A glutamate on a helix of the target is the landmark of this binding site: in the starting nanobody, a phenylalanine, a methionine, a tyrosine and even a like-charged aspartate gather around it. The target is a DUF6894 domain-containing protein from Hyphomicrobiales. All structures and binding outcomes here are computed predictions, not measurements.

Target sequence: MPRFHFNVHDGYSKSDHEGTELPDWKAARTEAIRLAGMLILDEAERIAREPDWHMDVADERGLILFRLDLTIVEAPVTQGWR

Starting nanobody: QLQLVESGGGLVQAGGSMRLSCAASGTGSIFNMGWHRQAPGKQRELVARIMGGDTYYDDSVKGRFTISRDNTKNTVYLQMNSLKVEDTAVYYCAAKVLRRGDGISLEDYWGQGTQVTVSS

Co-folded model of the target and the binder:
Amino acid sequence: MPRFHFNVHDGYSKSDHEGTELPDWKAARTEAIRLAGMLILDEAERIAREPDWHMDVADERGLILFRLDLTIVEAPVTQGWR
Amino acid sequence: QLQLVESGGGLVQAGGSMRLSCAASGTGSIFNMGWHRQAPGKQRELVARIMGGDTYYDDSVKGRFTISRDNTKNTVYLQMNSLKVEDTAVYYCAAKVLRRGDGISLEDYWGQGTQVTVSS
């Protein structure tokens, strides 16, 4: 079974060194969405503070197969609000 | 910290059935759980994995083994049917746990293993 690495970029430098064996990239895509859902629930303030929050999913060769981005785009009217 | 305890192993005749249990206790958000096995002189190999509502099996056990989870007991099961002598191994429960803090990490936890012996 191929192995996939789920690397979360939340402002800290941590990697999924061991990875997870899954049958194909479509299974890895589904599980990346599941992991992102867990992080949205538990880490909402981290996500809100990190302007470049994303997850990449790589295969065992290190090739990034897809990337998930989560971005909050503020309207111009909120400039200067505190 | 997560602790995993396997039970249910033993001796069984070829063609028979056996159910393994893995009780998880402790803290942490479990991303997935599964069963691996290691036969004498061989490398440890994945048998089955459960991730949310999705299940995955090694080709050598498809149609014979079924992984399931009881979320109310935080317990994972492996139902093994039509057992063969080549299924003889130590079976390990494994969990991948989401750890949060200064960054996100995915960490593996392993049980002590339970012996399954299939006699002809």
């Amino acid at each position: 079974m191929p192995r996939f690495h789920f690397n979360v970029h939340d402002g800290y430098s941590k990697s999924d060194h061991e990875g997870t064996e899954l049958p194909d990239w479509k299974a890895a895509r589904t599980e990346a969405i599941r992991l992102a859902g867990m992080l949205i629930l538990d880490e909402a303030e981290r996500i809100a503070r990190e302007p470049d929050w994303h997850m990449d999913v790589a295969d065992e060769r290190g090739l990034i197969l897809f990337r998930l981005d989560l971005t909050i785009v503020e309207a111009p009217v909120t400039q200067g609000w505190r | 910290q997560l602790q995993l305890v396997e039970s249910g192993g033993g001796l069984v005749q070829a063609g028979g059935s056996m159910r393994l249990s893995c009780a998880a206790s402790g803290t942490g958000s479990i991303f997935n759980m599964g069963w691996h096995r290691q036969a004498p002189g061989k490398q440890r190999e994945l048998v089955a994995r459960i991730m949310g509502g999705d299940t995955y099996y090694d080709d050598s056990v498809k149609g014979r083994f079924t992984i399931s989870r009881d979320n109310t007991k935080n317990t994972v099961y492996l139902q093994m049917n039509s057992l063969k002598v080549e299924d003889t191994a130590v079976y390990y429960c494994a969990a991948k746990v989401l750890r949060r803090g200064d960054g996100i990490s995915l960490e593996d936890y392993w049980g002590q293993g339970t012996q399954v012996t299939v006699s002809s």

Residues are numbered sequentially along each chain, not by an antibody scheme. The glutamate is target Glu31, and the binder approaches it with CDR1 and CDR2. The binder's CDR3 covers the target's hydrophobic Leu35, Met38 and Leu39 and reaches its acidic Asp42 and Glu43. Each mutant is built on, and compared with, the current lead, the best design so far.

In silico, R100Y should raise affinity for the target. In CDR3, Arg100 lies against target Asp42 and Glu43 and forms a salt bridge with the latter. Tyrosine gives up the bridge but stays against both, hydrogen-bonds to Asp42 and reaches target Leu39, while the backbone of binder Gly101 gains a hydrogen bond to target Arg46. A ring with a polar tip probably suits this border between greasy and acidic surface. The mutant becomes the current lead.

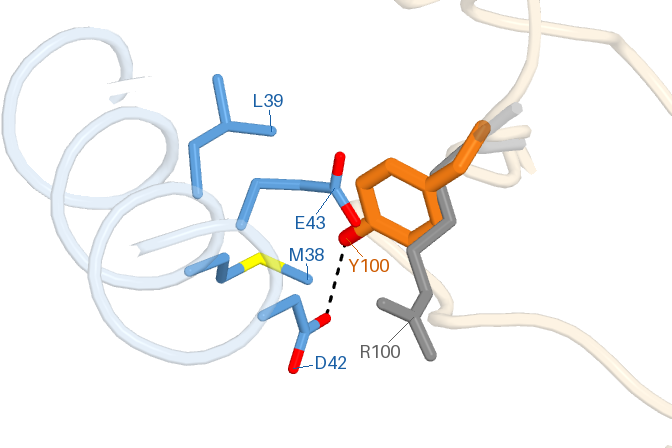
R100Y, with the old side chain in gray, the new one in orange, and target Met38, Leu39, Asp42 and Glu43 in blue. Throughout, dashed lines are the polar contacts of just the one model drawn; a bond that most other predictions lack is treated as absent in the text.

The predicted outcome of Y57L is no real change in binding. Either side chain at this CDR2 position only grazes target Met1, so there seems little to gain or lose. The current lead keeps Tyr57.

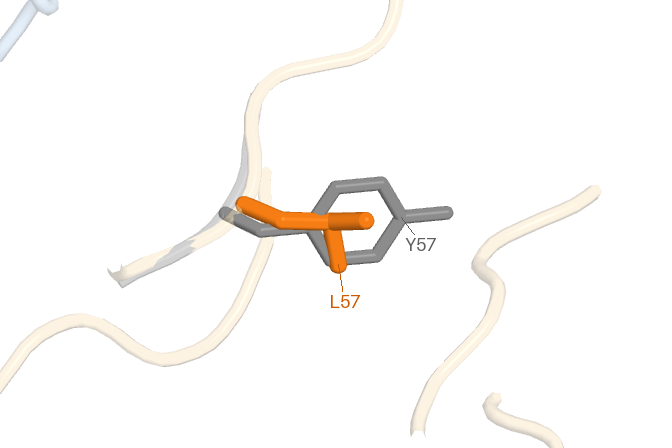
Y57L, with no target residue near enough to be drawn.

If the binder undergoes Y56N, its complex with the target is expected to form less readily. Tyr56 in CDR2 spreads across target Leu22, Pro23, Ala27 and Glu31, and hydrogen-bonds to the glutamate. Asparagine retains only Pro23, apparently too short to span the patch, and the edit is dropped.

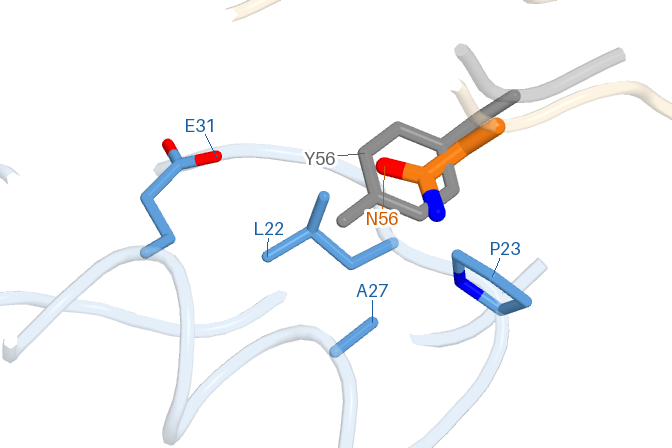
Y56N beside target Leu22, Pro23, Ala27 and Glu31.

In silico, Y56H should lower affinity. Histidine offers a ring, yet it too keeps only target Pro23 and loses the bond to Glu31. Aromatic character alone seems insufficient without tyrosine's reach and hydroxyl, so Tyr56 stays.

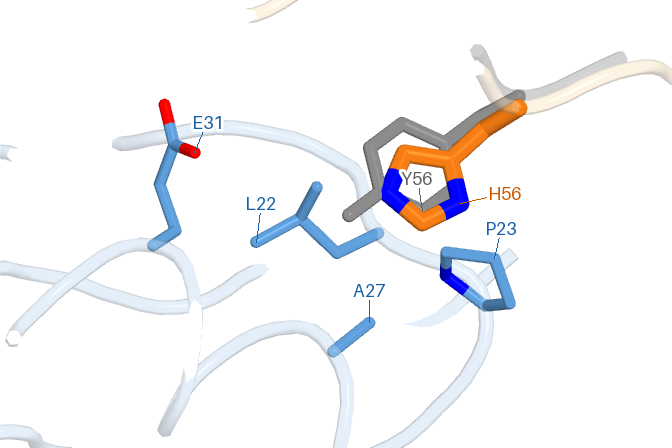
Y56H beside target Leu22, Pro23, Ala27 and Glu31.

The computed outcome of D54G is a loss of binding. Asp54 in CDR2 sits near the like charge of target Glu31 but forms a salt bridge with target Arg34. Glycine removes repulsion and attraction together. The backbone of binder Gly53 gains a hydrogen bond to Glu31, while binder Tyr56 stops resting against that residue. The losses appear to outweigh the relief, and Asp54 is retained.

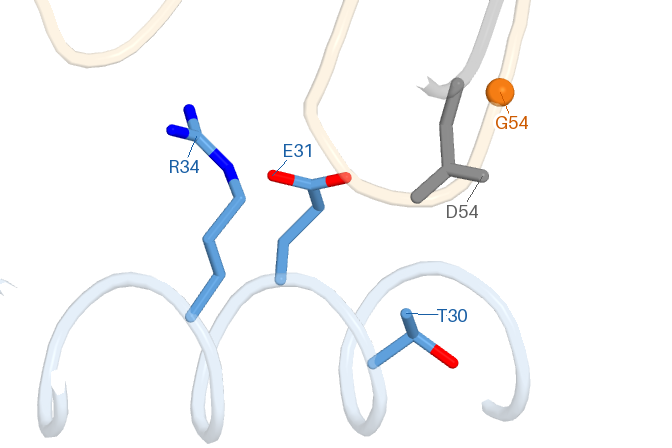
D54G with target Thr30, Glu31 and Arg34.

With S29D, the complex is predicted to form less readily. Ser29 in CDR1 hydrogen-bonds to target Asp42, and aspartate replaces that bond with a likely repulsion between carboxylates. A new salt bridge from binder Lys96 to target Asp16 does not make up the difference, and the edit is discarded.

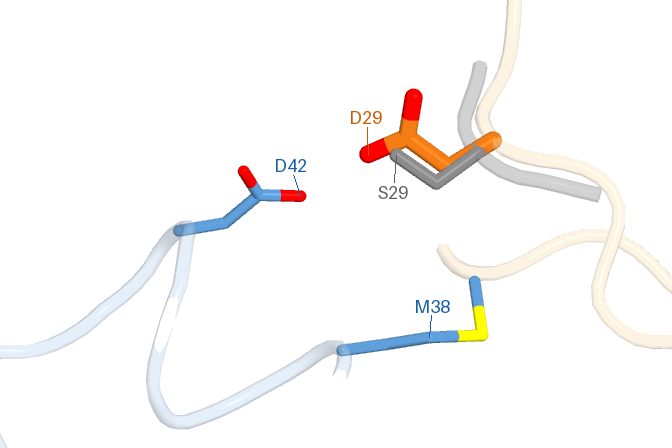
S29D near target Met38 and Asp42.

In silico, I30F and Y100R together should lower affinity sharply. CDR1 position 30 only brushes target Met38, before and after. Arg100 forms salt bridges with target Asp42 and Glu43 but leaves Leu39, and binder Tyr56 loses its hold on target Glu31. This mutant cannot divide the loss between its edits, and neither is kept.

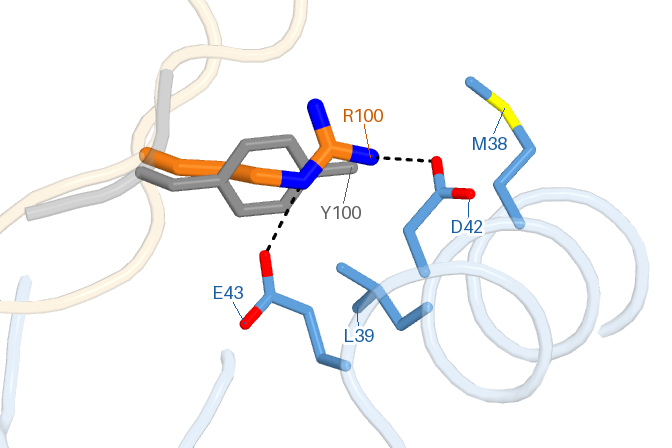
Y100R, from the pair with I30F, beside target Met38, Leu39, Asp42 and Glu43.

The modelled outcome of R99I is essentially unchanged binding. Although position 99 lies in CDR3, neither arginine nor isoleucine makes lasting contact with the target, which may explain why so different a side chain is tolerated. The current lead stands.

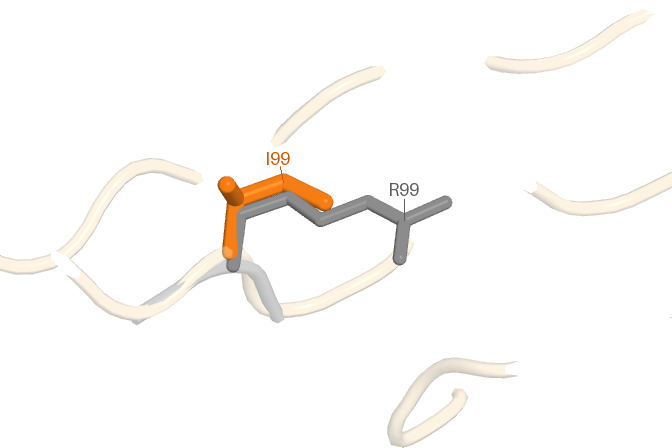
R99I, with no target residue close enough to show.

If the binder undergoes N32Y, the complex is expected to form far more readily. Asn32 in CDR1 hardly reaches target Thr20, whereas tyrosine lies against it and hydrogen-bonds to it. Threonine carries both a methyl and a hydroxyl, so a longer side chain with both nonpolar and polar parts is a plausible match. Binder Asp54 also settles against target Glu31. This mutant, carrying R100Y and N32Y, becomes the current lead.

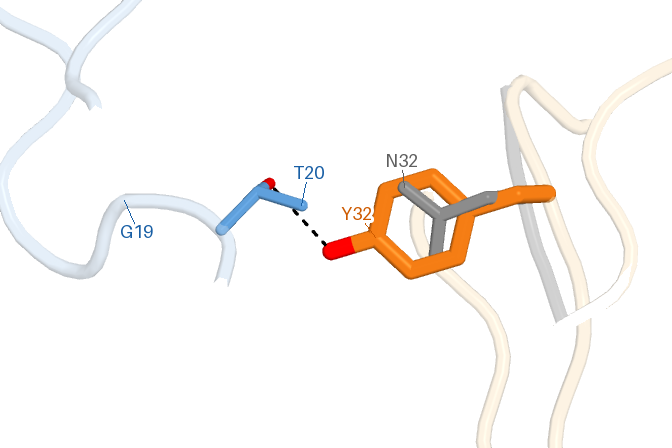
N32Y with target Gly19 and Thr20.

The predicted outcome of M51N is a large loss of binding. Met51 in CDR2 rests against target Glu31. Asparagine hydrogen-bonds to it instead, and binder Asp54 and Tyr56 both lose their close fit against it. A new hydrogen bond must repay the cost of displacing water, and this one probably cannot also replace the lost packing. Met51 stays.

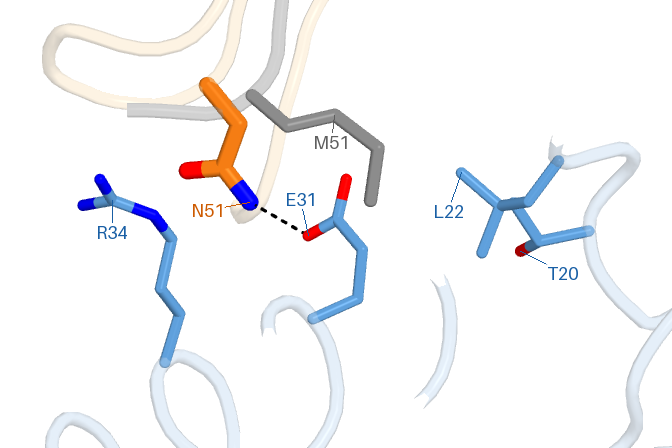
M51N among target Thr20, Leu22, Glu31 and Arg34.

With G103L, the modelled complex forms less readily. Gly103 in CDR3 skims target Asp10, Tyr12, Lys14 and Arg46. Leucine settles on Tyr12, but binder Asp102 loses its own contact with that ring. Gains elsewhere, including binder Phe31 against target Phe6, leave the result poorly explained by contacts; the loop may need glycine's flexibility. The edit is set aside.

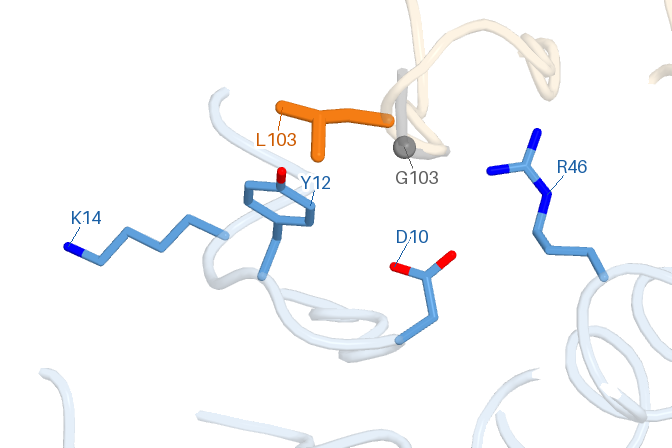
G103L among target Asp10, Tyr12, Lys14 and Arg46.

In silico, K96R combined with Y100R should lower affinity. In CDR3, Arg96 keeps lysine's hydrogen bond to the backbone of target Gly19 and adds a salt bridge to Asp16 and a hydrogen bond to Thr20. Arg100 again trades target Leu39 for salt bridges with Asp42 and Glu43. Extra polar contacts thus do not guarantee a better prediction, and neither edit is carried forward.

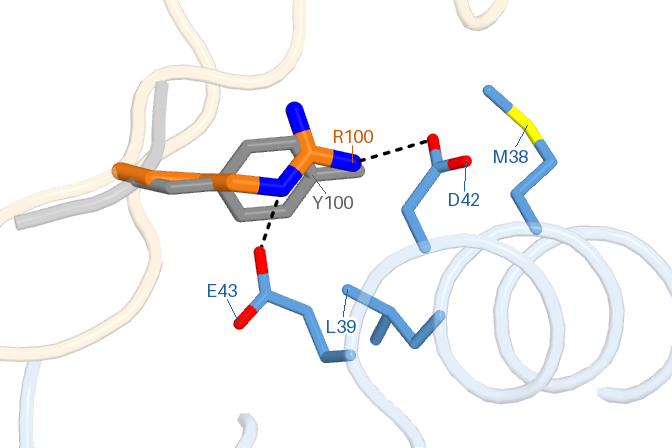
Y100R, from the pair with K96R, beside target Met38, Leu39, Asp42 and Glu43.

The computed outcome of D54G, now made alongside Tyr32, is a large loss of binding. In the current lead, Asp54 lies against target Glu31 despite their like charges. Glycine scarcely reaches it, and binder Tyr56 loses both its packing and its hydrogen bond there. Since both D54G mutants disturb Tyr56, the aspartate may help position its neighbour. It is kept.

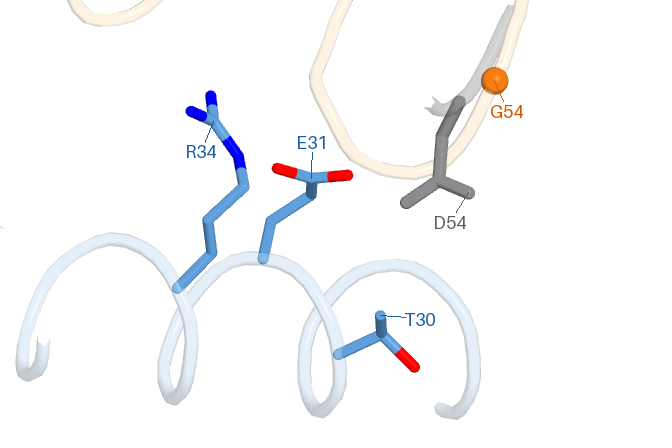
D54G in the Tyr32 background, with target Thr30, Glu31 and Arg34.

If the binder undergoes Y100R alone, the complex is predicted to form less readily. Arginine pairs with target Asp42 and Glu43, but the contact with Leu39 disappears, as does the backbone bond from binder Gly101 to target Arg46. With the edit isolated, tyrosine's fit appears worth more than charge complementarity, and Tyr100 remains.

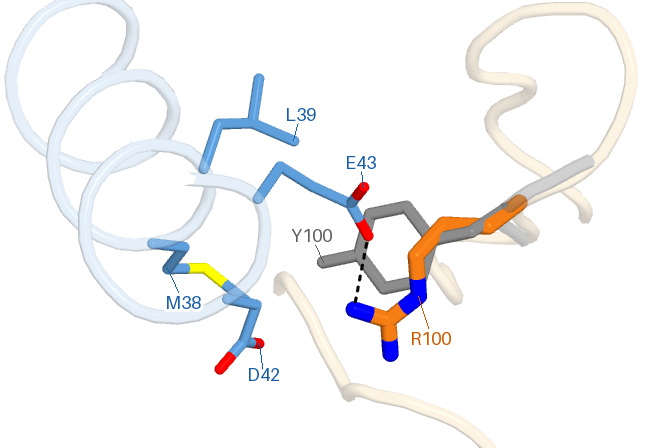
Y100R alone, beside target Met38, Leu39, Asp42 and Glu43.

In silico, I104Y should weaken binding. Ile104 in CDR3 touches target Asp10 and Leu39. Tyrosine keeps Leu39, adds target Val8 and makes a backbone hydrogen bond to Asp10. These contacts do not account for the loss, though the larger, more polar side chain may fit less comfortably. The current lead keeps Ile104.

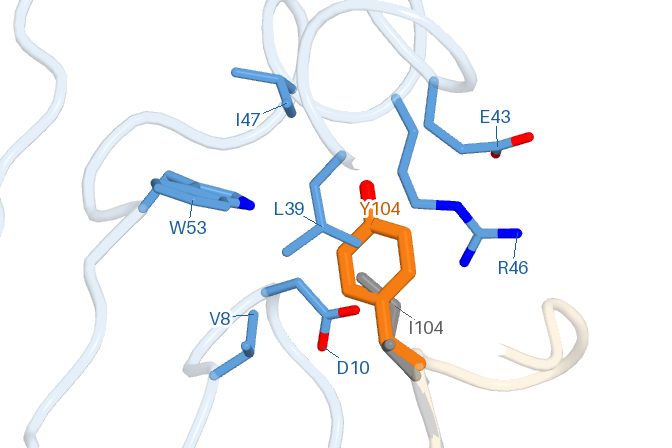
I104Y among target Val8, Asp10, Leu39, Glu43, Arg46, Ile47 and Trp53.

The expected outcome of Y57F is no appreciable change in binding. Like tyrosine and leucine, phenylalanine at this CDR2 position makes only glancing contact with target Met1. The hydroxyl seems dispensable, but removing it brings no benefit, and the edit is not adopted.

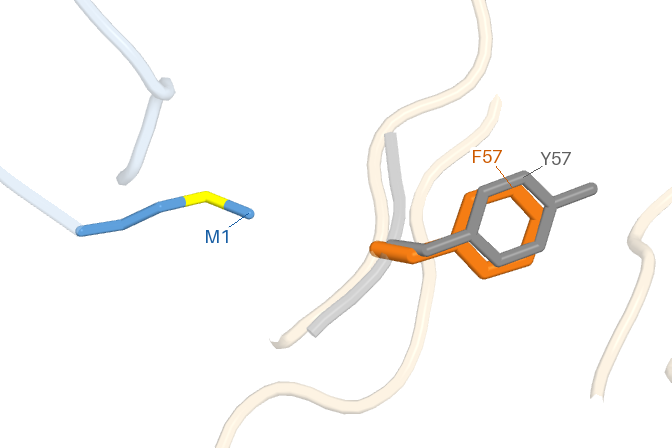
Y57F near target Met1.

If the binder undergoes R49E and L98I, the complex is predicted to form more readily. In CDR2, Glu49 gives up arginine's hydrogen bond to the backbone of target Glu21 and only skirts that loop. In CDR3, Ile98 keeps leucine's contacts with target Leu35 and Met38 and adds Leu39. Binder Phe31 also gains target Phe6, and binder Met51 gains target Leu22. A closer hydrophobic fit is a plausible cause, but neither edit is tested alone, so neither can take the credit. Both enter the current lead.

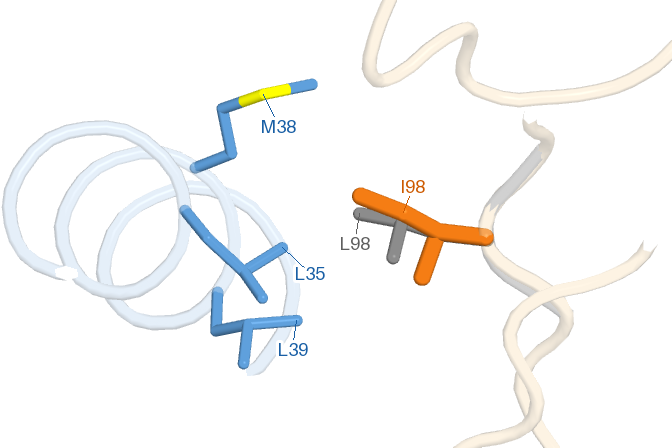
L98I, from the pair with R49E, beside target Leu35, Met38 and Leu39.

In silico, G52Y should lower affinity greatly. Gly52 in CDR2 is only just within reach of target Arg34. Tyrosine leans on that arginine, and binder Asp54 forms a salt bridge with it, but binder Phe31 loses its packing and backbone bond there, along with its contact with target Phe6. The added bulk seems to win Arg34 at the expense of CDR1, and Gly52 stays.

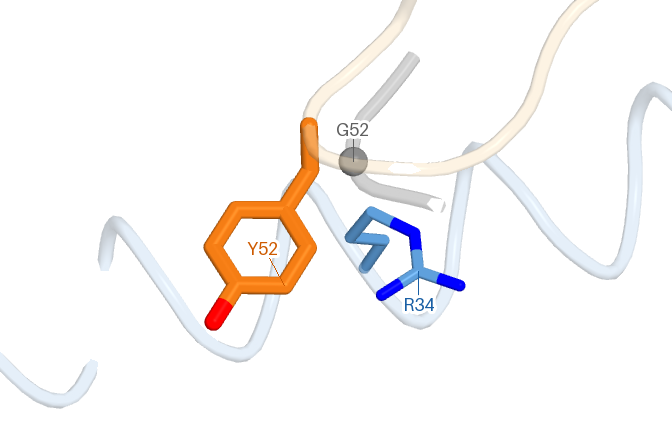
G52Y next to target Arg34.

The predicted outcome of F31L is a loss of binding. Phe31 in CDR1 nestles among target Phe6, Glu31, Arg34 and Leu35. Leucine keeps the backbone bond to Arg34, but its side chain meets only target Leu35 and Met38. Binder Ser29 also loses its bond to target Asp42, and binder Leu106 parts from Leu35. The broad ring probably fills this space better, and it is retained.

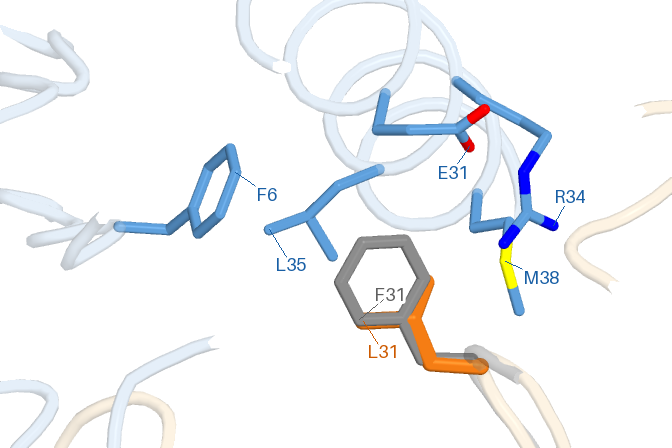
F31L among target Phe6, Glu31, Arg34, Leu35 and Met38.

The best design overall carries N32Y, R49E, L98I and R100Y. It is predicted to bind far better than the starting nanobody, and its interface is modelled with confidence.

Final nanobody: QLQLVESGGGLVQAGGSMRLSCAASGTGSIFYMGWHRQAPGKQRELVAEIMGGDTYYDDSVKGRFTISRDNTKNTVYLQMNSLKVEDTAVYYCAAKVIRYGDGISLEDYWGQGTQVTVSS

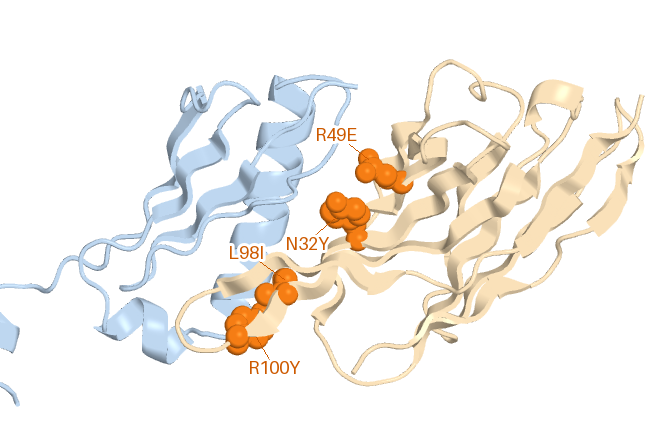
The final complex, with the target in pale blue, the binder in pale orange and the side chains that differ from the start as orange spheres.

For this target, the predictions favor side chains that combine close packing with a hydrogen bond. Tyrosine does this at binder position 32 against target Thr20, at 56 against Glu31 and its surroundings, and at 100 against Leu39 and Asp42. Along the target's helix they favor a hydrophobic covering, with the binder's aromatic Phe31 and flexible Met51 joined by its aliphatic Ile98, Ile104 and Leu106. Ile98 is supported only in company with Glu49. The binder does best keeping Ser29, Asp54 and the glycines at 52 and 103, while positions 57 and 99 tolerate the edits tried.

The predictions argue against smaller side chains at binder positions 31 and 56, bulk at 52, 103 or 104, and a negative charge facing target Asp42. They also argue against giving up packing for a polar contact, whether a hydrogen bond at binder position 51 or salt bridges at 100.